# Redesigning a minibinder for an L7Ae-family protein, one trial at a time

Our target was a ribosomal L7Ae/L30e/S12e/Gadd45 family protein from Nitrososphaerota.

Target sequence: MSKLLAKTLKDAVREKRLVTGARQVMNTAGDSSLVVLSDPNNVALSHKTSESAEKAKVPVMRYGGTSVALGKLCGLQFRVSALAIMGVDDSMVQSIIKENE

Starting binder, 87 residues: DEFFETIKKLVENAKDEIALYQALAQAKNIKEIKELIKYFKSIAKTGSKKQRKFVKDFVLDDDVIEYVKENKAIYKAFKALIKLYQQ

Structure prediction before any mutation:
Amino acid sequence: MSKLLAKTLKDAVREKRLVTGARQVMNTAGDSSLVVLSDPNNVALSHKTSESAEKAKVPVMRYGGTSVALGKLCGLQFRVSALAIMGVDDSMVQSIIKENE
Amino acid sequence: DEFFETIKKLVENAKDEIALYQALAQAKNIKEIKELIKYFKSIAKTGSKKQRKFVKDFVLDDDVIEYVKENKAIYKAFKALIKLYQQ
């Protein structure tokens, strides 16, 4: 159950601290607290997004559900394959990652 | 027309791809989607560099493309837009 992730995502959407889309995530990776990737339709693009975040020293987490499920977790009515969350402190990021394990 | 004005303001500001996607998802009919496609095509010609990049990143997004594929008529019209922005 992804309670910390769900709350964090919904807060970030409301507060406009969430970016979705692989290209937009790569563009903003350096300003991000956490990058989350779901099951990709485009494996090569997902890998490139992960590399971009790692290069920027931003934690990357793979969400175990589908892009539709990740979208619903954000409270959005469309699928999300990649997202970046801004404004989350390091301890909360680690808690979210541990919850997802 | 509320739909189209929302789309125009988002593109003119060249930010908030989530709001743009939400507006697309709330389109009431194929006519609204076709008007959006026509507008995005015009941005390729007359848009600023930031506006063109904002629209390009949105149109070429895999999640957006998969969403549009759910309707064959919309996808058929959208394919020309994809080709335009891939150049």
């Amino acid at each position: 159950m992804s309670k910390l992730l769900a709350k964090t995502l919904k807060d970030a959407v409301r507060e406009k601290r969430l970016v979705t889309g692989a290209r937009q995530v790569m563009n903003t990776a350096g300003d991000s607290s956490l990058v989350v990737l779901s099951d990709p339709n485009n494996v090569a693009l997902s890998h490139k997004t992960s590399e971009s975040a790692e290069k920027a020293k931003v934690p990357v987490m793979r969400y175990g559900g589908t892009s539709v499920a990740l979208g619903k977790l954000c409270g959005l009515q469309f699928r999300v394959s990649a997202l970046a969350i801004m404004g989350v402190d390091d301890s909360m990021v680690q808690s979210i990652i541990k919850e997802n394990e | 027309d509320e739909f189209f004005e929302t789309i125009k303001k988002l593109v003119e500001n060249a930010k908030d791809e989530i709001a743009l996607y939400q507006a697309l998802a709330q389109a009431k009919n194929i006519k609204e989607i076709k008007e959006l496609i026509k507008y995005f095509k015009s941005i390729a010609k007359t848009g600023s560099k930031k506006q063109r990049k904002f629209v390009k990143d949105f149109v070429l997004d895999d999640d957006v493309i998969e969403y549009v594929k759910e309707n064959k008529a919309i996808y058929k019209a959208f394919k020309a837009l994809i080709k335009l922005y891939q150049q």

Nothing here was measured at the bench; every structure and every outcome is a computed prediction.

## Trial 1: Tyr21→Asp/Asp57→Asn

We began with two substitutions in the binder, Tyr21→Asp on helix 2 and Asp57→Asn on helix 4. The pair was strongly disfavored by the calculation, so the template stayed as it was. Tyr21 had rested against the target's Phe78. Asp21 still reached Phe78, touched Leu76 and gained a hydrogen bond to Thr20. Asp57 had touched Arg23 and hydrogen-bonded to Asn27; Asn57 met only Gln24. Further along, the binder's Glu70 lost its salt bridge with Arg79. One likely reason is that a small charged group is a poor partner for Phe78 where an aromatic ring had been, but the two substitutions were never separated.

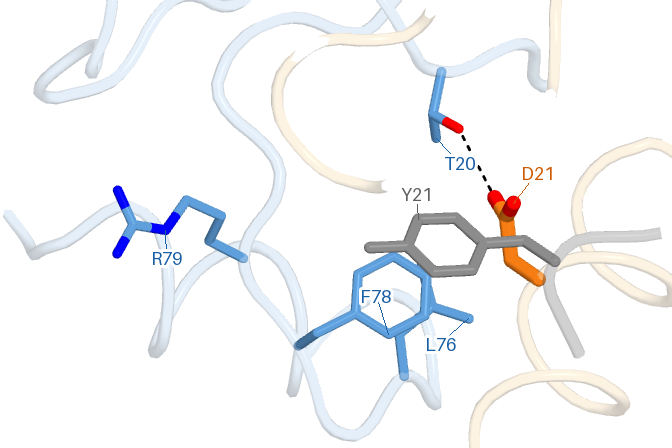
Close-up of Tyr21→Asp, with the old side chain in gray, the new one in orange and target residues Thr20, Leu76, Phe78 and Arg79 in blue. Only one of the repeated predictions is pictured each time, with dashes for its possible hydrogen bonds; only those that persist from model to model count as bonds in the text.

## Trial 2: Glu66→Leu

The second trial changed one residue on the binder's helix 5, Glu66→Leu. It ranked higher than the template and replaced it, so Leu66 was carried forward. The contacts hardly moved: Glu66 had lain against the target's Asn41 and Arg79, and Leu66 did the same. Glu66 had made no salt bridge there, so none was given up. Perhaps a nonpolar side chain sits more cheaply against the carbon-rich part of Arg79 than a charged one that must shed water, though the contact list alone cannot show this.

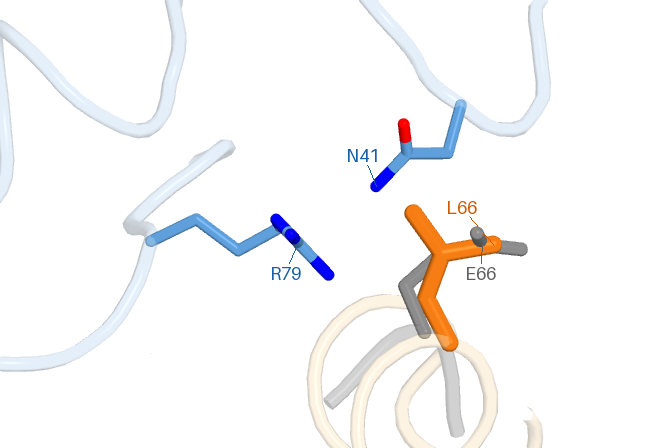
Close-up of Glu66→Leu beside target residues Asn41 and Arg79.

## Trial 3: Asp63→Trp

Still on helix 5, the third trial made the substitution Asp63→Trp. It came out far behind in the prediction, and the template kept its aspartate. Asp63 had been busy: it touched Arg79, Val80 and Ser81 on the target, and hydrogen-bonded to both the backbone and the side chain of Ser81. For the tryptophan variant, the model could not place the binder reliably, so we have no new contacts to read. The inference is simple: tryptophan is much bulkier and has no carboxylate to replace the one that served Ser81.

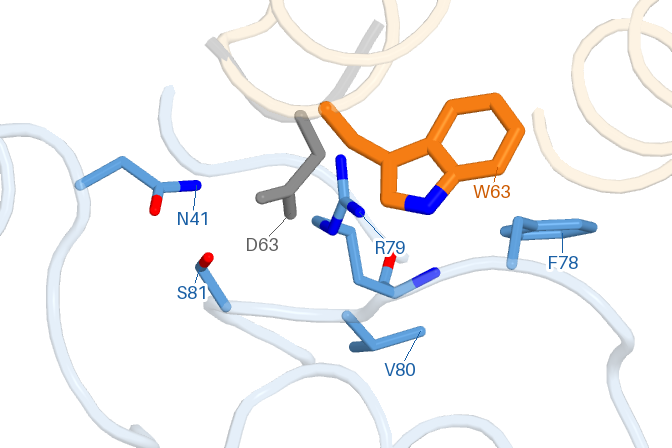
Close-up of Asp63→Trp, the variant laid onto the earlier design's pose, with target residues Asn41, Phe78, Arg79, Val80 and Ser81.

## Trial 4: Asp1→Pro/Phe58→Gln

Here two distant positions changed together: Asp1→Pro in the loop at the start of the chain, and Phe58→Gln on helix 4. The pair ranked far lower than the template and was dropped. Residue 1 had no lasting contact with the target in either form, and residue 58 only grazed Gln24 before and after. Elsewhere, the binder's Tyr21 gained Leu76 and Tyr67 gained Phe78, while Ile18 lost Thr20. Those shifts do not account for so large a drop. Losing a big nonpolar side chain at 58 may have disturbed the binder itself, but that is a guess.

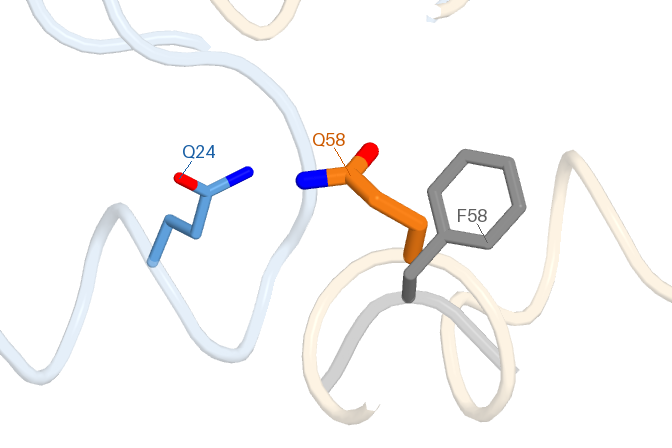
Close-up of Phe58→Gln near target residue Gln24.

## Trial 5: Tyr67→Asp

The fifth trial made Tyr67→Asp, on helix 5. It was disfavored by the calculation, and Tyr67 stayed. On paper the contacts improved: the tyrosine had only brushed the target's Arg79, whereas Asp67 lay against it and formed a salt bridge. The binder's Glu70 already paired with that same arginine, so the second acid may have added little, and not enough to repay the loss of an aromatic ring. A new salt bridge, then, did not guarantee a better rank.

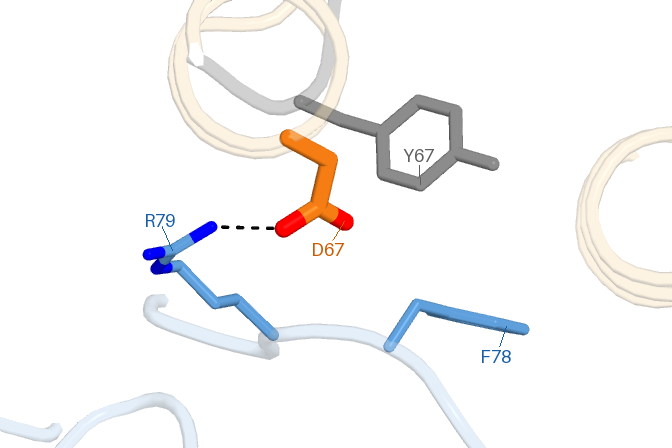
Close-up of Tyr67→Asp with target residues Phe78 and Arg79.

## Trial 6: Asp57→Gly/Leu60→Tyr

Two neighbors on helix 4 changed at once, Asp57→Gly and Leu60→Tyr. The double variant came out far behind, and neither substitution was kept. In the template, Asp57 touched the target's Arg23 and Gln24 and hydrogen-bonded to Asn27, while Leu60 covered Arg23. The variant had no dependable predicted placement, so its contacts cannot be compared. Glycine has no side chain with which to replace the aspartate's interactions, which probably hurt, but the share owed to tyrosine is unknown.

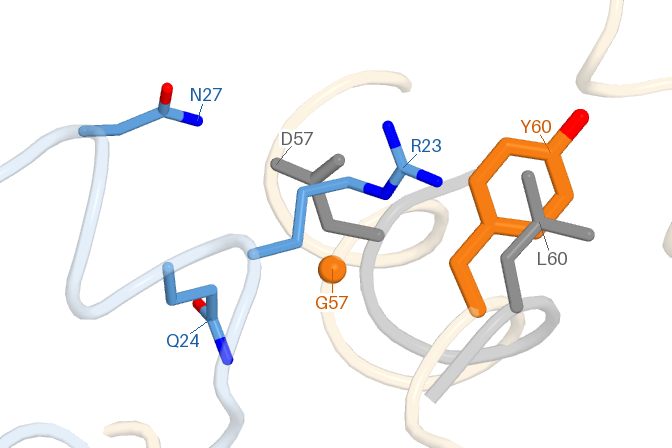
Close-up of Asp57→Gly/Leu60→Tyr with target residues Arg23, Gln24 and Asn27.

## Trial 7: Asp57→Glu

Now came position 57 by itself, with the gentlest change available: Asp57→Glu, same charge, one carbon longer. It ranked lower than the template, which kept the aspartate. Glu57 preserved every listed contact of its predecessor, touching Arg23 and Gln24 and hydrogen-bonding to Asn27. The difference lay next door, where the binder's Leu60 no longer lay against Arg23, although its backbone gained a hydrogen bond to that residue. The extra length may have nudged the neighborhood out of its best fit.

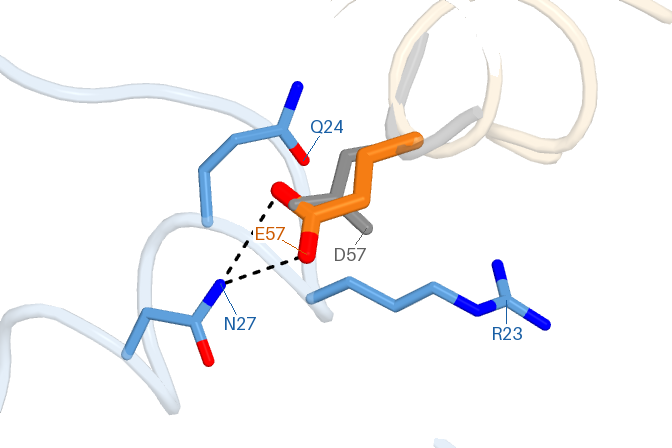
Close-up of Asp57→Glu with target residues Arg23, Gln24 and Asn27.

## Trial 8: Gln51→Arg

Gln51→Arg, also on helix 4, was the eighth trial. The calculation disfavored it heavily, and the template did not change. Neither glutamine nor arginine held any lasting contact with the target. The one recorded loss was at the binder's Asp61, whose side chain had hydrogen-bonded to the backbone of Ala22. That is a real loss, yet the contacts do not explain why a substitution at residue 51 should cause it, or why the drop was so large.

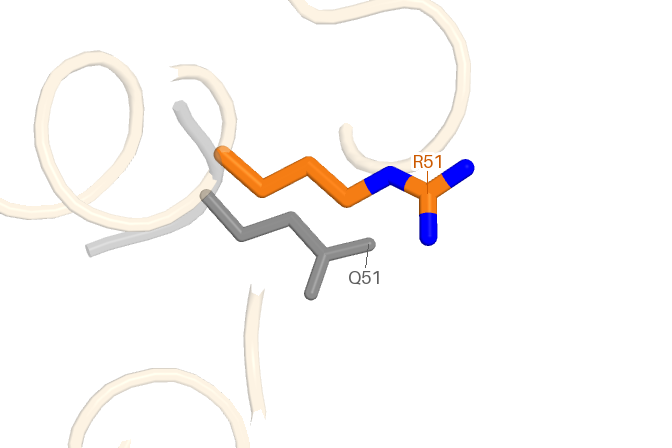
Close-up of Gln51→Arg, where no target residue is close enough to be drawn.

## Trial 9: Leu60→Ala/Glu70→Lys

This trial paired Leu60→Ala on helix 4 with Glu70→Lys on helix 5. It came out behind in the prediction and was set aside. Leu60 had covered the target's Arg23; Ala60 only just reached it, and the binder's Asp57 lost its own contact with Arg23. At position 70, the glutamate's salt bridge with Arg79 vanished and the lysine found no partner. Lysine carries the same charge as Arg79, so attraction there was no longer possible. How the penalty divided between the two substitutions remains open.

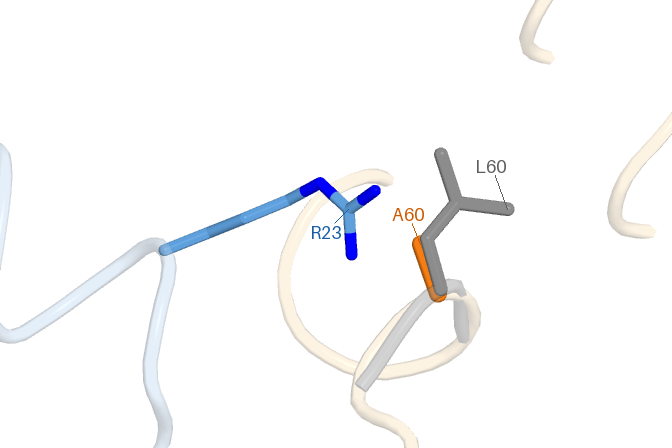
Close-up of Leu60→Ala beside target residue Arg23.

## Trial 10: Tyr21→Gln

Position 21 returned alone, as Tyr21→Gln. The variant ranked lower, and the tyrosine stayed in the template. Gln21 kept in touch with Phe78 and added a hydrogen bond to Thr20, while the binder's Leu24 and Tyr67 both gained contact with Phe78. More contacts, then, but a poorer rank. The plainest inference is that Phe78 is better served by an aromatic partner than by a flexible amide.

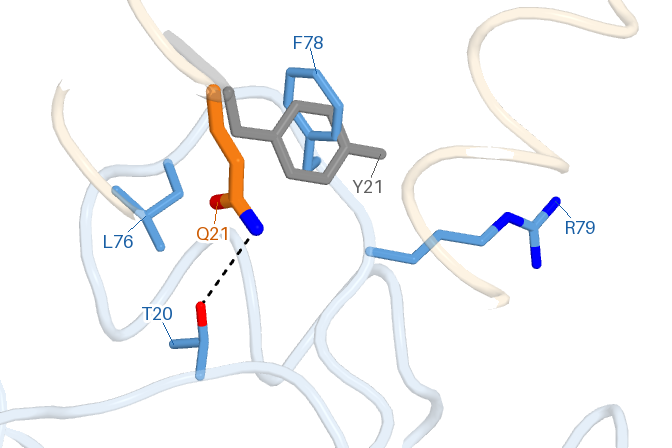
Close-up of Tyr21→Gln with target residues Thr20, Leu76, Phe78 and Arg79.

## Trial 11: Tyr21→His/Glu70→Gln

Position 21 then took another side chain, in company: Tyr21→His on helix 2 with Glu70→Gln on helix 5. The pair was favored by the calculation and became the new template, which now carried His21, Leu66 and Gln70. His21 held on to Phe78, as the tyrosine had. Gln70 made no lasting contact, so the salt bridge between Glu70 and Arg79 was gone, yet the design still moved up. Histidine keeps an aromatic ring for Phe78, which may be why the change was tolerated there. Which substitution brought the gain, we cannot say.

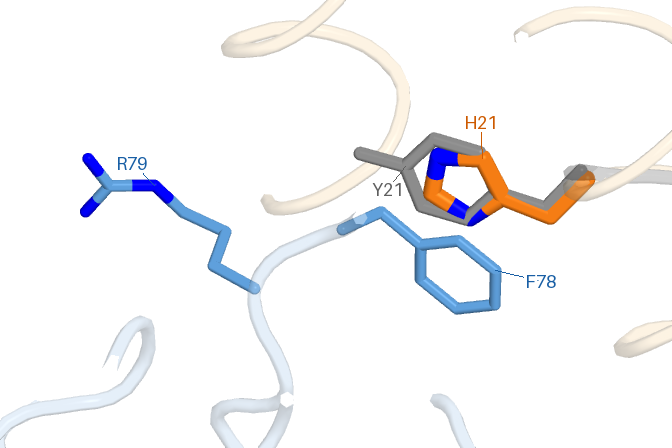
Close-up of Tyr21→His with target residues Phe78 and Arg79.

## Trial 12: Glu17→Asn/Asp57→Val

From the new template, two acids were replaced: Glu17→Asn on helix 2 and Asp57→Val on helix 4. The variant ranked lower, and both acids stayed. Glu17 had touched Val19, Thr20 and Gln24 and hydrogen-bonded to the backbone of Thr20; Asn17 kept only Gln24. Val57 likewise kept only Gln24, losing Arg23 and the hydrogen bond to Asn27. The binder's Gln26 gained a hydrogen bond to Gln77, which did not make up the difference. Valine cannot hydrogen-bond through its side chain, and asparagine is shorter than glutamate, so both losses make chemical sense.

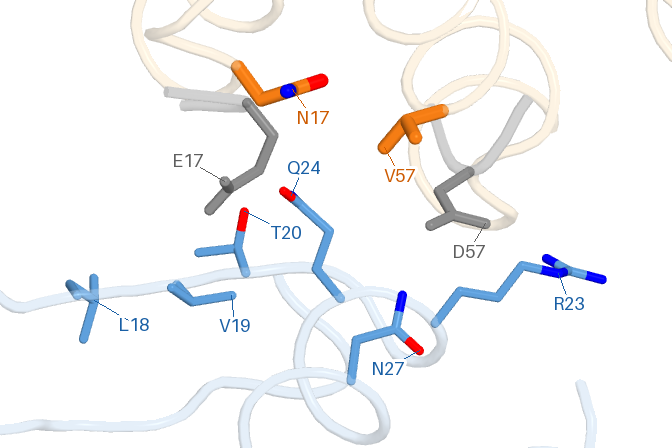
Close-up of Glu17→Asn/Asp57→Val with target residues Leu18, Val19, Thr20, Arg23, Gln24 and Asn27.

## Trial 13: Gln22→Leu/Lys53→Arg

Gln22→Leu on helix 2 was combined with Lys53→Arg on helix 4. The pair came out far behind the template and was not kept. Gln22 had skimmed the target's Leu76 and Phe78, and Leu22 settled more firmly on Leu76. Residue 53 stayed at the fringe of Asn27 in both forms. The binder's His21, Leu24 and Tyr67 even gained nonpolar neighbors, while Asp61 lost its hydrogen bond to the backbone of Ala22. That one loss hardly seems enough, so the size of the drop is unexplained.

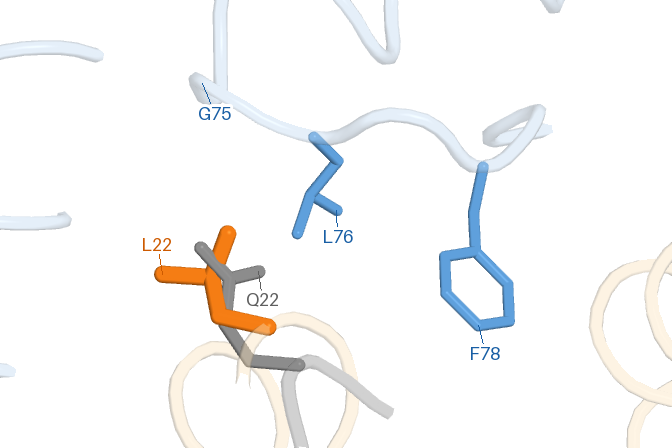
Close-up of Gln22→Leu with target residues Gly75, Leu76 and Phe78.

## Trial 14: Lys53→Pro

Lys53→Pro tested position 53 alone. It was disfavored by the calculation, and the lysine remained. The faint touch on Asn27 disappeared. Meanwhile the binder's Asp57 gained a salt bridge with Arg23, and Lys56 came close to that arginine with a like charge. The likelier trouble was in the binder: proline lacks the backbone hydrogen that helps hold a helix together, and residue 53 sits on helix 4, which also carries Asp57 and Leu60.

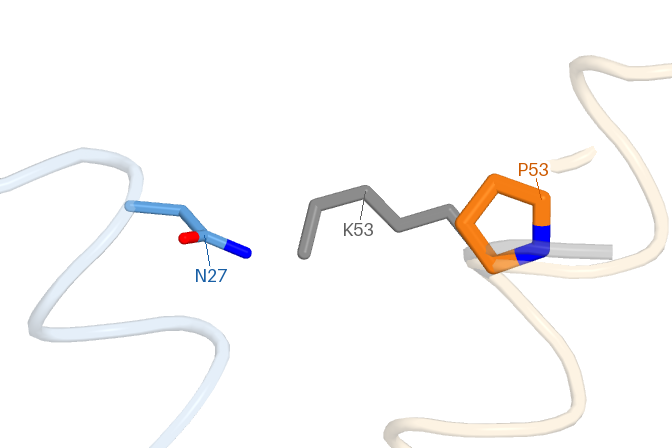
Close-up of Lys53→Pro near target residue Asn27.

## Trial 15: His21→Gln

With His21 now in the template, this trial made the single substitution His21→Gln. It ranked lower, and the histidine stayed. Both side chains were recorded against Phe78, so the contact list does not separate them. The aromatic ring does, and it fits the earlier result in which glutamine fell behind tyrosine at this same position.

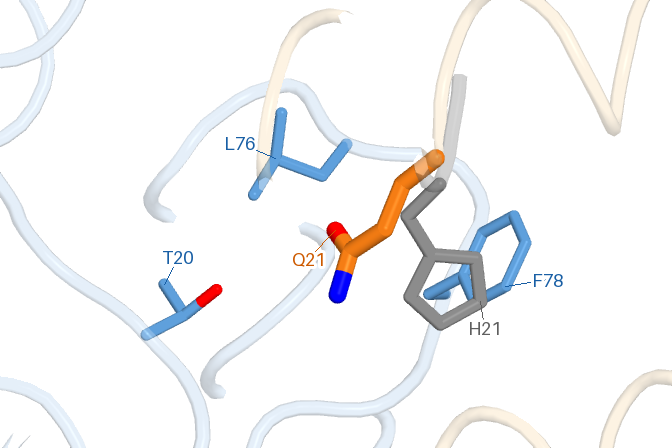
Close-up of His21→Gln with target residues Thr20, Leu76 and Phe78.

## Trial 16: Lys31→Asp

Lys31→Asp reversed a charge on helix 3. The prediction put it level with the template, which was left unchanged. Neither residue had a lasting contact with the target. Distance from the interface is the natural explanation for so little effect.

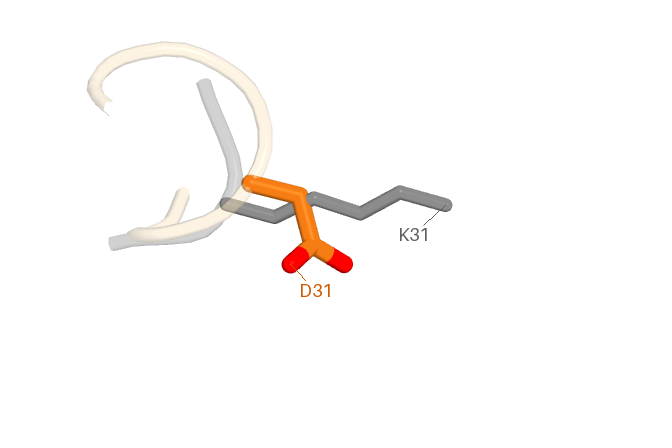
Close-up of Lys31→Asp, where no target residue is close enough to be drawn.

## Trial 17: Glu17→Arg/Asp57→Gly

Positions 17 and 57 changed together once more, this time as Glu17→Arg and Asp57→Gly. The variant ranked far lower, and the template kept both acids. Arg17 made a hydrogen bond to Gln24 but lost Val19, Thr20 and the bond to Thr20's backbone. Gly57 retained only a trace of contact with Gln24. The binder's Leu60 and Asp61 also lost their hold on Arg23 and Ala22. Replacing two acids with an arginine and a glycine near the target's Arg23 probably removed favorable charge, though the shares cannot be split.

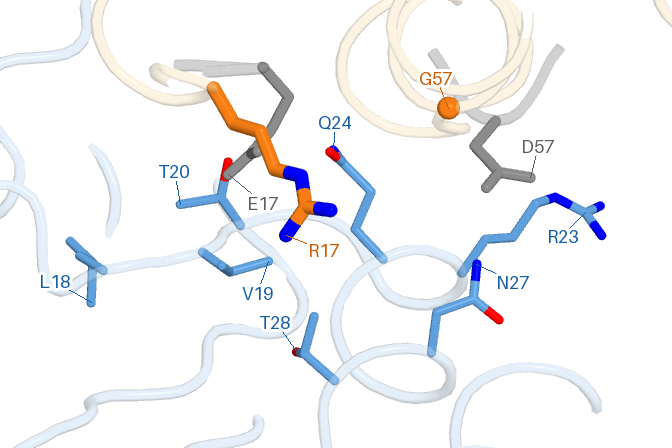
Close-up of Glu17→Arg/Asp57→Gly with target residues Leu18, Val19, Thr20, Arg23, Gln24, Asn27 and Thr28.

## Trial 18: Leu60→Ile

Leu60→Ile, a swap between side chains of equal size, tested position 60 alone. It came out far behind in the prediction, and the leucine stayed. Ile60 lost Arg23 altogether. Glu17 lost Val19 and the backbone of Thr20, and His21 lost Phe78, while the binder's Gln22, Ala25 and Val59 picked up Leu76, Phe78 and Arg23 respectively. With size and polarity matched, the different branching of isoleucine is the remaining suspect.

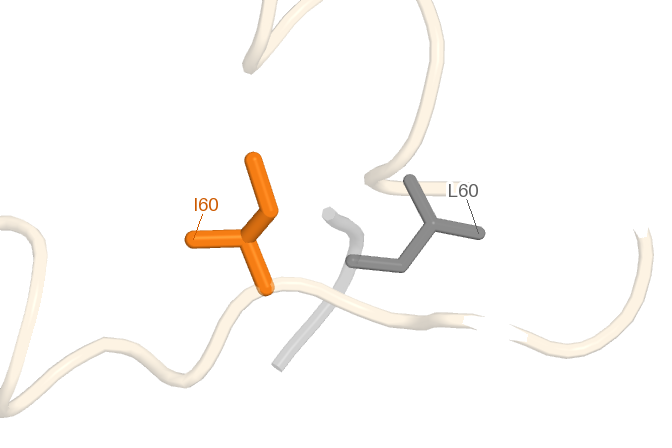
Close-up of Leu60→Ile, with the old binder laid onto the new pose and no target residue close enough to be drawn.

## Trial 19: Gln22→Tyr/Leu60→Gln

The last trial joined Gln22→Tyr on helix 2 to Leu60→Gln on helix 4. It was strongly disfavored by the calculation, and neither was adopted. The model gave no trustworthy placement, so there were no new contacts to compare. In the template, Gln22 had met Leu76 and Phe78 only lightly, while Leu60 had covered Arg23. A polar glutamine may cover that arginine less well than leucine, but the tyrosine could equally be to blame.

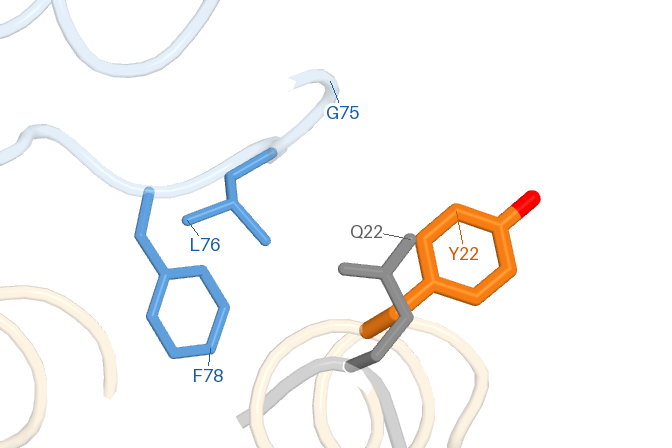
Close-up of Gln22→Tyr with target residues Gly75, Leu76 and Phe78.

## The final design

The best design overall was the template set in trial 11. It differed from the start by Tyr21→His, Glu66→Leu and Glu70→Gln, and it ranked higher than the starting binder, with a confidently predicted interface.

Final binder: DEFFETIKKLVENAKDEIALHQALAQAKNIKEIKELIKYFKSIAKTGSKKQRKFVKDFVLDDDVILYVKQNKAIYKAFKALIKLYQQ

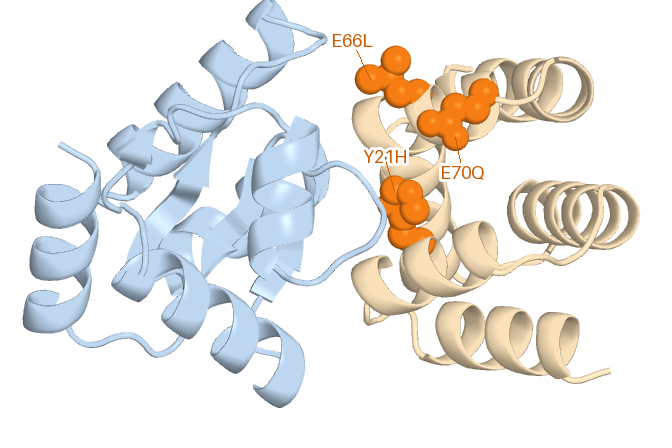
The whole final complex, with the target in pale blue, the binder in pale orange and the side chains that differ from the start as orange spheres.

## What this target wants from a binder

The predictions favored an acid at binder position 57, facing Arg23, Gln24 and Asn27. Aspartate beat glutamate in a clean comparison; asparagine, glycine and valine also fell behind, but always with a second substitution. Position 60 favored leucine over Arg23. Isoleucine alone was much worse, and tyrosine, alanine and glutamine failed in company.

At position 63, aspartate served Ser81, and tryptophan was a costly replacement. Glutamate at 17 reached the backbone of Thr20; asparagine and arginine both lost that bond, though position 57 changed each time. Position 21, against Phe78, favored an aromatic ring: glutamine lost to tyrosine and to histidine in single substitutions, and aspartate fell behind in a pair. Whether histidine beats tyrosine is unsettled, because it arrived with Gln70.

Near Arg79, charge was not everything. Leucine was favored over glutamate at 66, Asp67 ranked lower despite its new salt bridge, and the design with Gln70 rose without the old one. Lysine at 70 appeared only in a losing pair.

Asp16, Ile18, Asp61 and Asp62 also met the target, at Lys16, at Leu18, Thr20 and Leu76, at the backbone of Ala22, and at Asn42. They were never varied, so keeping them is prudent rather than proven. The predictions also advise against proline at 53 and arginine at 51, and call for caution at 22 and 58, whose variants lost only in pairs. Position 31 looks free to change. Above all, counting contacts was a poor guide: several variants gained them and still fell behind.